Fitting an antibody to the EIIB subunit of a PTS transporter

The starting design is an antibody Fv that sits across several strands and an adjoining loop of its target, the PTS transporter subunit EIIB from Reinekea. Nothing here was tested at the bench: all structures and binding effects are model predictions.

Target sequence: MPEGGVAAEPADSVQPTAASPEHQQRASALLQELGGKDNVIGVLACATSRLRIELRQETQLDDTVLKTLGVTHVMKISDQVVHLLMGEQAADTEQALQSLLA

Starting design: VH: QVQLVQSGAEVKKPGASVKVSCKASGYTLTSYEMNWVRQATGQGLEWMGGMFLLDGWTGYAQKFQGRVTMTTNTAISTAYMELSSLRSEDTAVYYCVRPPNGPRGGDGDDWTAPWGQGTLVTVSS VL: QSVLTQPPSASGTPGQRVTISCSGSSSNIEDSDVSWYQQLPGTAPKLLIYSNSKRASGVPDRFSGSKSGTSASLAIGGLQSEDEADYYCAAEYYDDNWYTVFGGGTRLTVL

Folding the sequences together gives this model.
Amino acid sequence: MPEGGVAAEPADSVQPTAASPEHQQRASALLQELGGKDNVIGVLACATSRLRIELRQETQLDDTVLKTLGVTHVMKISDQVVHLLMGEQAADTEQALQSLLA
Amino acid sequence: QVQLVQSGAEVKKPGASVKVSCKASGYTLTSYEMNWVRQATGQGLEWMGGMFLLDGWTGYAQKFQGRVTMTTNTAISTAYMELSSLRSEDTAVYYCVRPPNGPRGGDGDDWTAPWGQGTLVTVSS
Amino acid sequence: QSVLTQPPSASGTPGQRVTISCSGSSSNIEDSDVSWYQQLPGTAPKLLIYSNSKRASGVPDRFSGSKSGTSASLAIGGLQSEDEADYYCAAEYYDDNWYTVFGGGTRLTVL
């Protein structure tokens, strides 16, 4: 079954797909804006449009920088949980961030 | 195979409350948003509110603030919507729906936006 | 407090292409993904389009969606009699929270 951006397989056969160079660059810049690798506890693409970020501690997010990274809106759920509205880029960005956080 | 199955039709008098249930199967209830939408006869769709349990979020449309309560019983994978102080204009079909905004790749496919079959609530004196 | 505006009705003859518009604002359509739903008489709505232009499983490719600025559009090519239904657009509205807003619906008649 092809893995067109969906569903994990059994644990032994699951392997992160390398993101394209542009998605990796975006993910790296986004990670910096979120306070770096030490501040990001978890990343999860919600549906096809939102990227859920769990932070160790709250950080100030620069809306102008985030917009250049494809984030059109930031939804602050709590001091440690934000959703970034990224549209179609959310899933690929999650993959790239997961690679950087490993 | 994702399904939302709602409780049966209800007839209520003005001033009463109604609690509609929505049993989810084929996916993990707490990993997805659940919305409630109603439709009066011959009218359009009206969003009432929603929940996203992973984050503890619950939000209600302004029109229903103070009259609506949305809850879950995760042990039986069931969501509930309770509407109080019923009026005749609350006569409608009430739907639960999982919008297409849920996490991908969890316990089931999230490429659909399943709707419950609807629950007719009739409010008459 | 967001509003999505659709024409209340649309019509076409079999084989034609019909377009249904959905007008919103920067705070809903422009900033979020648009979905389209089809509702046949007496049934629950059914997802046609999600993420602005992606077809739900089982939806024929004669249905297409698009979005430009603060407007979205559903196009139905090769119109068929079974396409006679009510069509609703939906989007999210974001401020401190998020919530869903529906258009008023468009009743499509196939002549």

Numbering runs sequentially along each chain. Antibody residues carry VH or VL; the rest are the target's. VH Glu33 and VL Glu92 form salt bridges with Arg50, and VH Asp55 pairs with Arg52. VL Tyr94 and VL Trp98 cover the patch around Met75, while the VH CDR3 backbone hydrogen-bonds to Ala47. A script makes each variant from the parent, the best design so far.

Does the variant with VH asparagine 101 to phenylalanine, VH arginine 104 to tyrosine and VL aspartate 33 to threonine keep, gain or lose binding? It likely gains a great deal, and becomes the parent. The antibody settles a little differently. VH Phe101 leaves Ala47 for Leu44, VH Tyr104 leaves it for the helix at Glu94 and Gln98, and VH Pro100 now bonds to its backbone. Where the aspartate only grazed the target, VL Thr33 hydrogen-bonds to Thr48 and Ser49 and nestles against Gly87 and Glu88. Better nonpolar cover and one less negative charge near Glu88 may both help, though no edit is isolated.

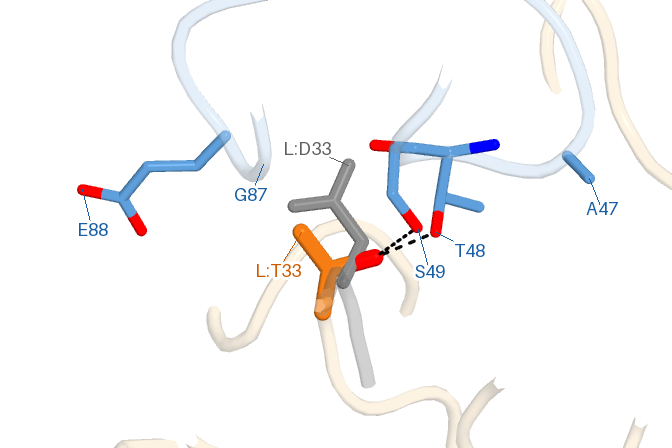
VL aspartate 33 to threonine near Thr48, Ser49 and Glu88, with the old binder overlaid on the new pose (old side chain gray, new orange, target blue). Each close-up shows one of several predicted models, with close polar atoms joined by dashes; some don't hold up in repeat predictions, and the text doesn't count them.

True or false: VH glycine 102 to leucine, VH glycine 108 to histidine and VL serine 32 to asparagine together strengthen binding. False; predicted binding is far weaker, and the model cannot place the antibody reliably. VH Gly102 had bonded backbone to backbone with Ala45, an approach that may leave little room for a side chain. The other positions had little or no contact.

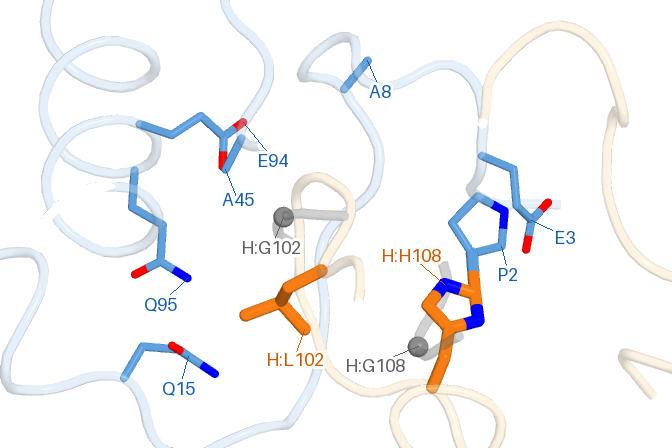
VH glycine 102 to leucine and glycine 108 to histidine, with target residues including Ala45, Glu94 and Gln95.

True or false: with VH glycine 26 to proline, VL serine 51 to leucine and VL aspartate 95 to glutamate, the antibody binds less well than its parent. False; it is predicted to bind about as well, so the parent stays. VL Leu51 rests against Thr48 and Glu88, which the serine only brushed. VL Glu95 loses a faint touch on His73, and VH position 26 stays out of contact. Nearby, VH Phe52 trades Arg52 for Arg50, Met75 and Ile77, so gains and losses may cancel.

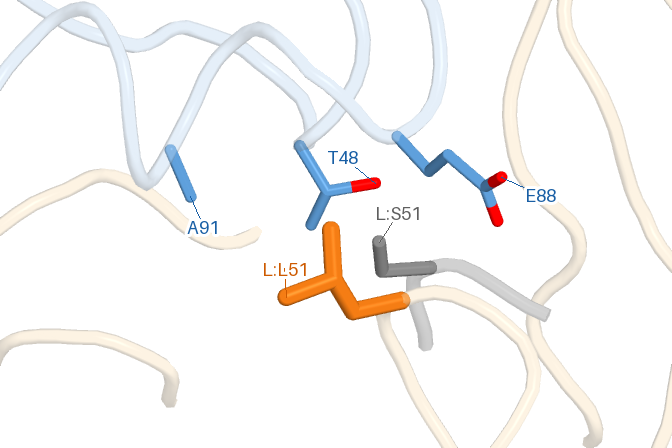
VL serine 51 to leucine, with Thr48, Glu88 and Ala91.

Would you keep or drop the variant with VH proline 99 to asparagine, VL serine 32 to glycine and VL tyrosine 94 to tryptophan? Drop it; predicted binding suffers. VH Asn99 still meets Ala47, but VL Gly32 loses the serine's light contacts. VL Trp94 holds His73, Met75 and Leu85 while releasing Arg50. The antibody moves and VL Thr33 loses a hydrogen bond to Thr48, perhaps to accommodate the larger ring.

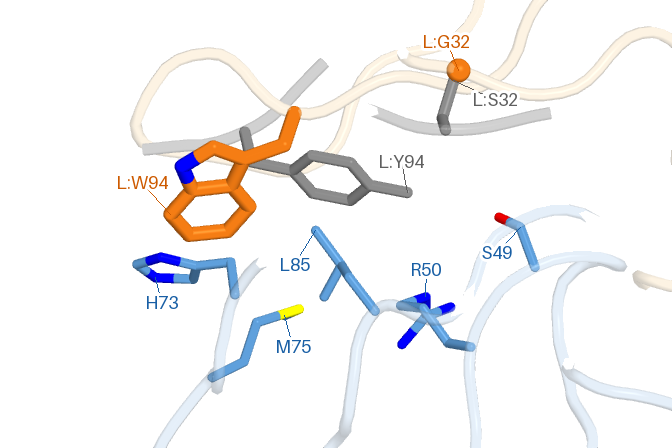
VL tyrosine 94 to tryptophan and serine 32 to glycine, with Ser49, Arg50, His73, Met75 and Leu85.

What should we expect from VH tyrosine 32 to aspartate, VL tyrosine 94 to proline and VL tryptophan 98 to phenylalanine? A large predicted loss, with the antibody docked differently. VH Asp32 gives up Leu44, VL Pro94 merely skims Arg50, and VL Phe98 loses the tryptophan's hold on Arg50, Met75, Ile77 and His83. These smaller side chains probably cover too little nonpolar surface.

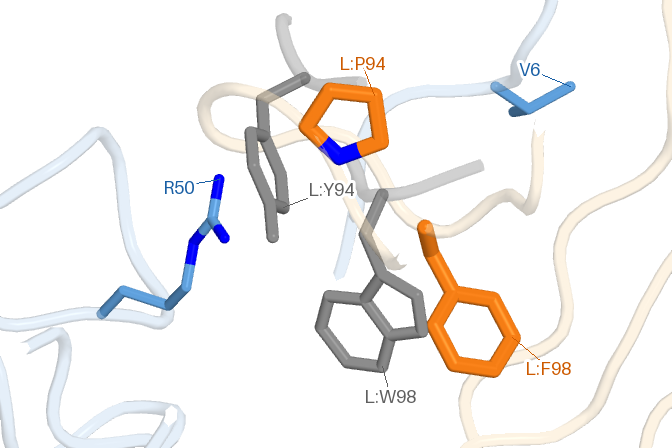
VL tyrosine 94 to proline and tryptophan 98 to phenylalanine, with Val6 and Arg50, the old binder overlaid on the new pose.

True or false: VH glycine 26 to tryptophan, VH glycine 108 to phenylalanine and VL tyrosine 50 to phenylalanine improve binding. False; it is predicted to be much weaker. Neither VH position engages the target before or after, and the framework residue VL Phe50 keeps the contact with Thr48. Yet the antibody slips, and VH Tyr32 leaves Leu44. The edited residues' contacts do not explain this; replacing glycines may reshape the loops.

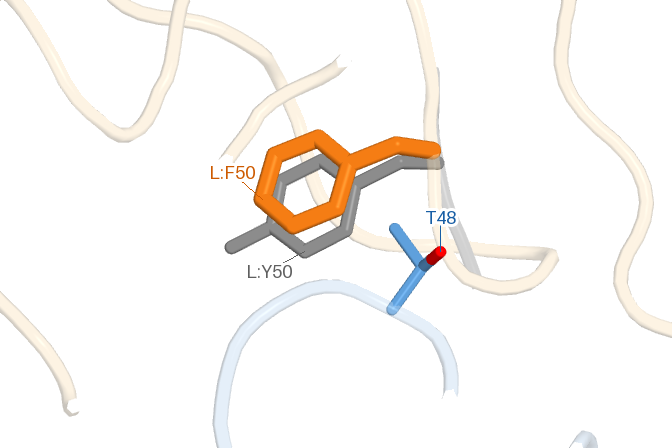
VL tyrosine 50 to phenylalanine beside Thr48, the old binder overlaid on the new pose.

True or false: with VH threonine 58 to isoleucine and VL tyrosine 94 to phenylalanine, the antibody falls behind its parent. False; it is predicted to bind better, and becomes the parent. VL Phe94 lets go of Arg50 but stays against His73, Met75 and Leu85, a largely nonpolar patch that may suit a ring without a hydroxyl. VH position 58 has no stable contact either way, though it could contribute indirectly.

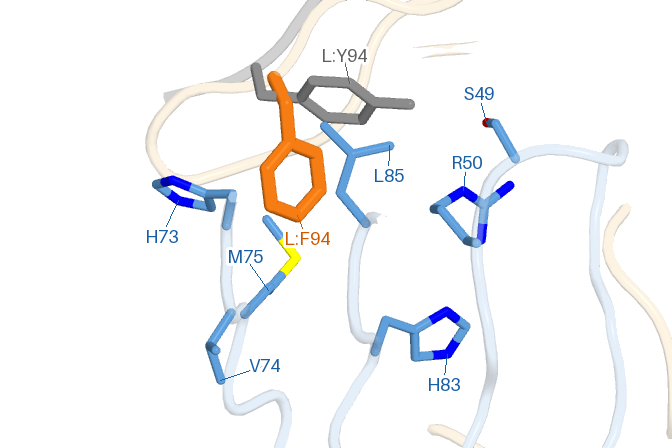
VL tyrosine 94 to phenylalanine, with target residues including Arg50, His73, Met75 and Leu85.

Keep or drop VH aspartate 55 to serine with VL threonine 33 to phenylalanine? Drop it; predicted binding falls sharply, and no dependable docking emerges. VH Asp55 had supplied a salt bridge to Arg52 and a hydrogen bond to His83, and serine lacks its charge. At VL position 33, phenylalanine cannot make threonine's side-chain hydrogen bond to Thr48 and may crowd the loop.

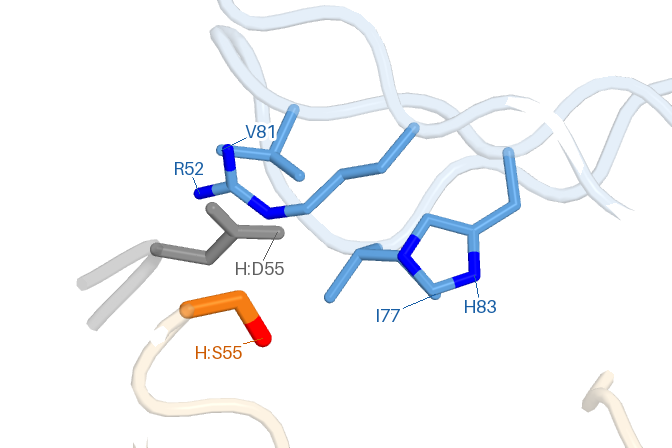
VH aspartate 55 to serine, with Arg52, Ile77, Val81 and His83.

Is binding kept, gained or lost with VH proline 100 to threonine, VH glycine 102 to serine and VL serine 32 to arginine? Likely lost by a wide margin, with the placement left uncertain. VH Pro100 and VH Gly102 had bonded to the backbone at Ala47 and Ala45, and their unusual geometry may set up that fit. VL Arg32 also brings bulk where serine only grazed the surface.

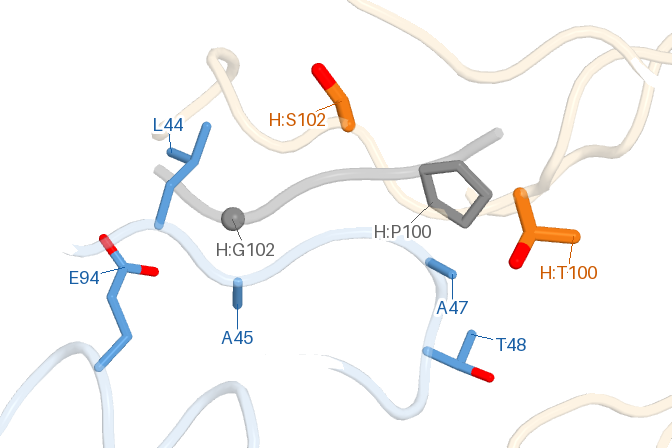
VH proline 100 to threonine and glycine 102 to serine, with Leu44, Ala45, Ala47, Thr48 and Glu94.

True or false: VH glycine 56 to leucine, VL serine 32 to lysine and VL tryptophan 98 to glutamate tighten binding. False; the model predicts far weaker binding in another orientation. VL Lys32 reaches Leu85, but VH Leu56 loses a faint contact with Ile77, and VL Glu98 retains none of the tryptophan's partners. A carboxylate is probably poor cover for Met75 and Ile77.

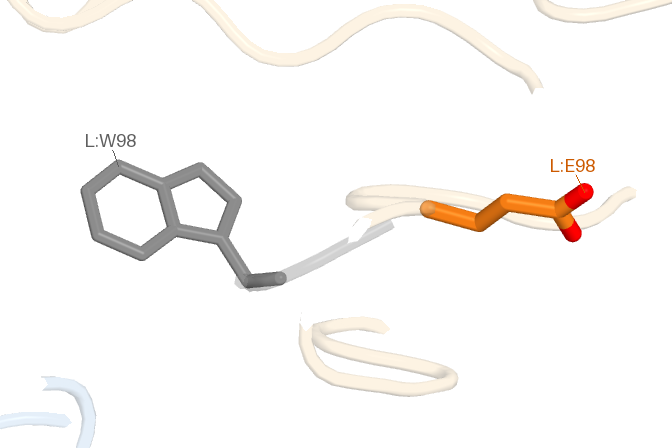
VL tryptophan 98 to glutamate, the old binder overlaid on the new pose, with no target residue near enough to draw.

True or false: VH phenylalanine 52 to asparagine with VL aspartate 96 to glutamate leaves the antibody binding less well. True; it is predicted to bind far less well, with no trustworthy placement. VH Phe52 had lain against Arg52 and His83, whose flat groups suit an aromatic neighbor. VL Asp96 only brushed Met75, so the missing ring is the likelier cause.

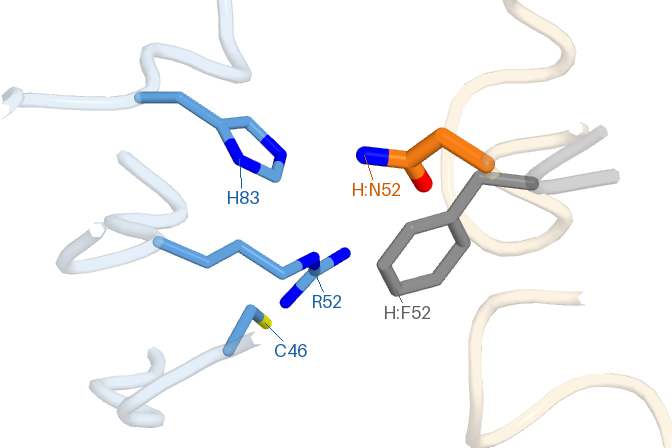
VH phenylalanine 52 to asparagine, overlaid on the parent's pose, with Cys46, Arg52 and His83.

Would you keep VH tyrosine 104 to glutamine, VL serine 51 to tyrosine and VL tryptophan 98 to aspartate? Drop them; predicted binding suffers badly, and the antibody docks another way. VH Gln104 abandons the helix for hydrogen bonds to Leu61, Asp63 and Val74, while VL Tyr51 moves from near Thr48 to Ser78. VL Asp98 forms a salt bridge with Arg50 but no longer covers Met75 and Ile77. The new polar bonds apparently cannot repay the lost aromatic packing.

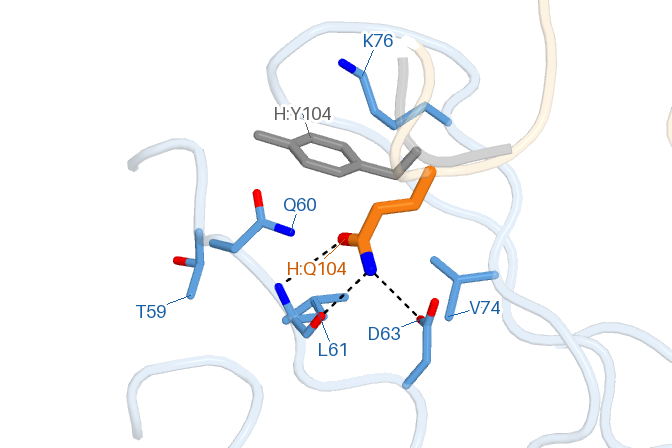
VH tyrosine 104 to glutamine near Leu61, Asp63, Val74 and Lys76, the old binder overlaid on the new pose.

How does binding respond to VH threonine 112 to aspartate, VL threonine 33 to glycine and VL phenylalanine 94 to tyrosine? It likely drops steeply. VL Gly33 bonds to Thr48 and Ser49 through its backbone but loses the snug fit against Gly87 and Glu88. VL Tyr94 keeps the phenylalanine's partners, and VH position 112 remains out of contact. The missing VL threonine side chain is a plausible cause, though not isolated.

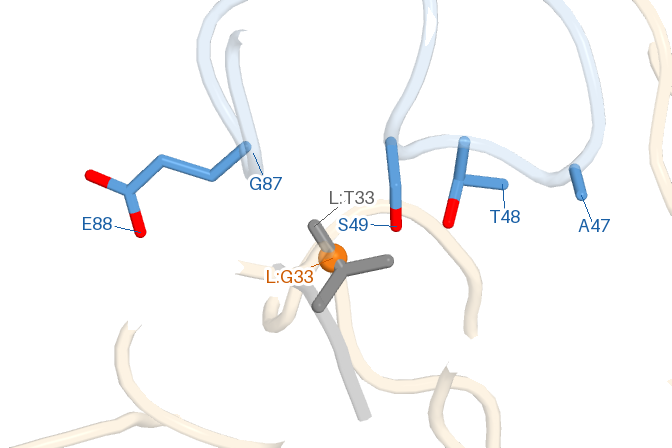
VL threonine 33 to glycine, with Ala47, Thr48, Ser49, Gly87 and Glu88.

True or false: VH proline 100 to leucine and VL serine 32 to threonine strengthen binding. False; predicted binding gets weaker. VH Leu100 preserves the backbone bond to Ala47 and the contact with Thr48, but neither it nor VH Pro99 now fits closely against Ala47. VL Thr32 stays peripheral, like the serine. Proline's ring may help hold this turn against the target.

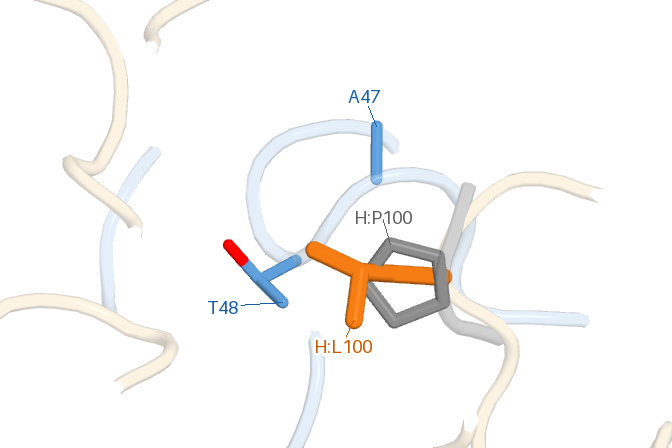
VH proline 100 to leucine, with Ala47 and Thr48.

True or false: with VL tyrosine 50 to alanine and VL phenylalanine 94 to proline, the antibody no longer matches its parent. True; predicted binding is far poorer, and the orientation changes. VL Ala50 loses Thr48, and VL Pro94 loses His73, Met75 and Leu85. Both are probably too short to replace a ring, and proline may also bend the loop.

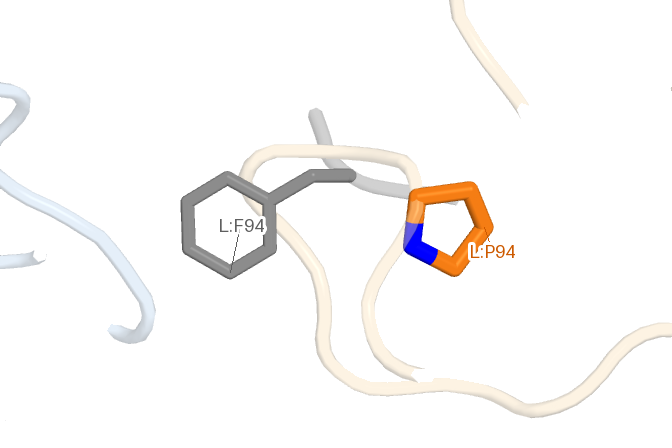
VL phenylalanine 94 to proline, the old binder overlaid on the new pose, with no target residue near enough to draw.

The best design therefore carries VH Ile58, Phe101 and Tyr104 with VL Thr33 and Phe94. It is predicted to bind far better than the start, and the model is moderately confident of its interface.

Final design: VH: QVQLVQSGAEVKKPGASVKVSCKASGYTLTSYEMNWVRQATGQGLEWMGGMFLLDGWIGYAQKFQGRVTMTTNTAISTAYMELSSLRSEDTAVYYCVRPPFGPYGGDGDDWTAPWGQGTLVTVSS VL: QSVLTQPPSASGTPGQRVTISCSGSSSNIEDSTVSWYQQLPGTAPKLLIYSNSKRASGVPDRFSGSKSGTSASLAIGGLQSEDEADYYCAAEYFDDNWYTVFGGGTRLTVL

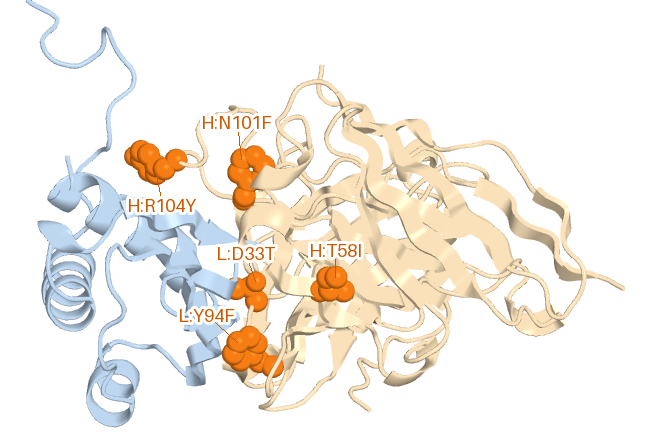
The final complex, target pale blue and antibody pale orange, with side chains that differ from the start as orange spheres.

What does this target want? The predictions favor aromatic cover on its strands: VL Phe94 over His73, Met75 and Leu85, VL Trp98 over Arg50, Met75 and Ile77, VH Phe52 beside Arg52 and His83, and VH Tyr32 and Phe101 at Leu44. VH Tyr104 adds a ring against the helix. The best design also meets the arginines with acids, VH Glu33 and VL Glu92 at Arg50 and VH Asp55 at Arg52. Around Ala45 to Ser49, the predictions favor a close fit from VH Pro100, VH Gly102 and the small, polar VL Thr33, with VL Tyr50 against Thr48.

Because edits came in groups, these preferences are inferences. They argue against proline at VL 94, smaller or acidic residues at VL 98, glycine or a bulky ring at VL 33, and replacing the glycines and prolines of VH CDR3.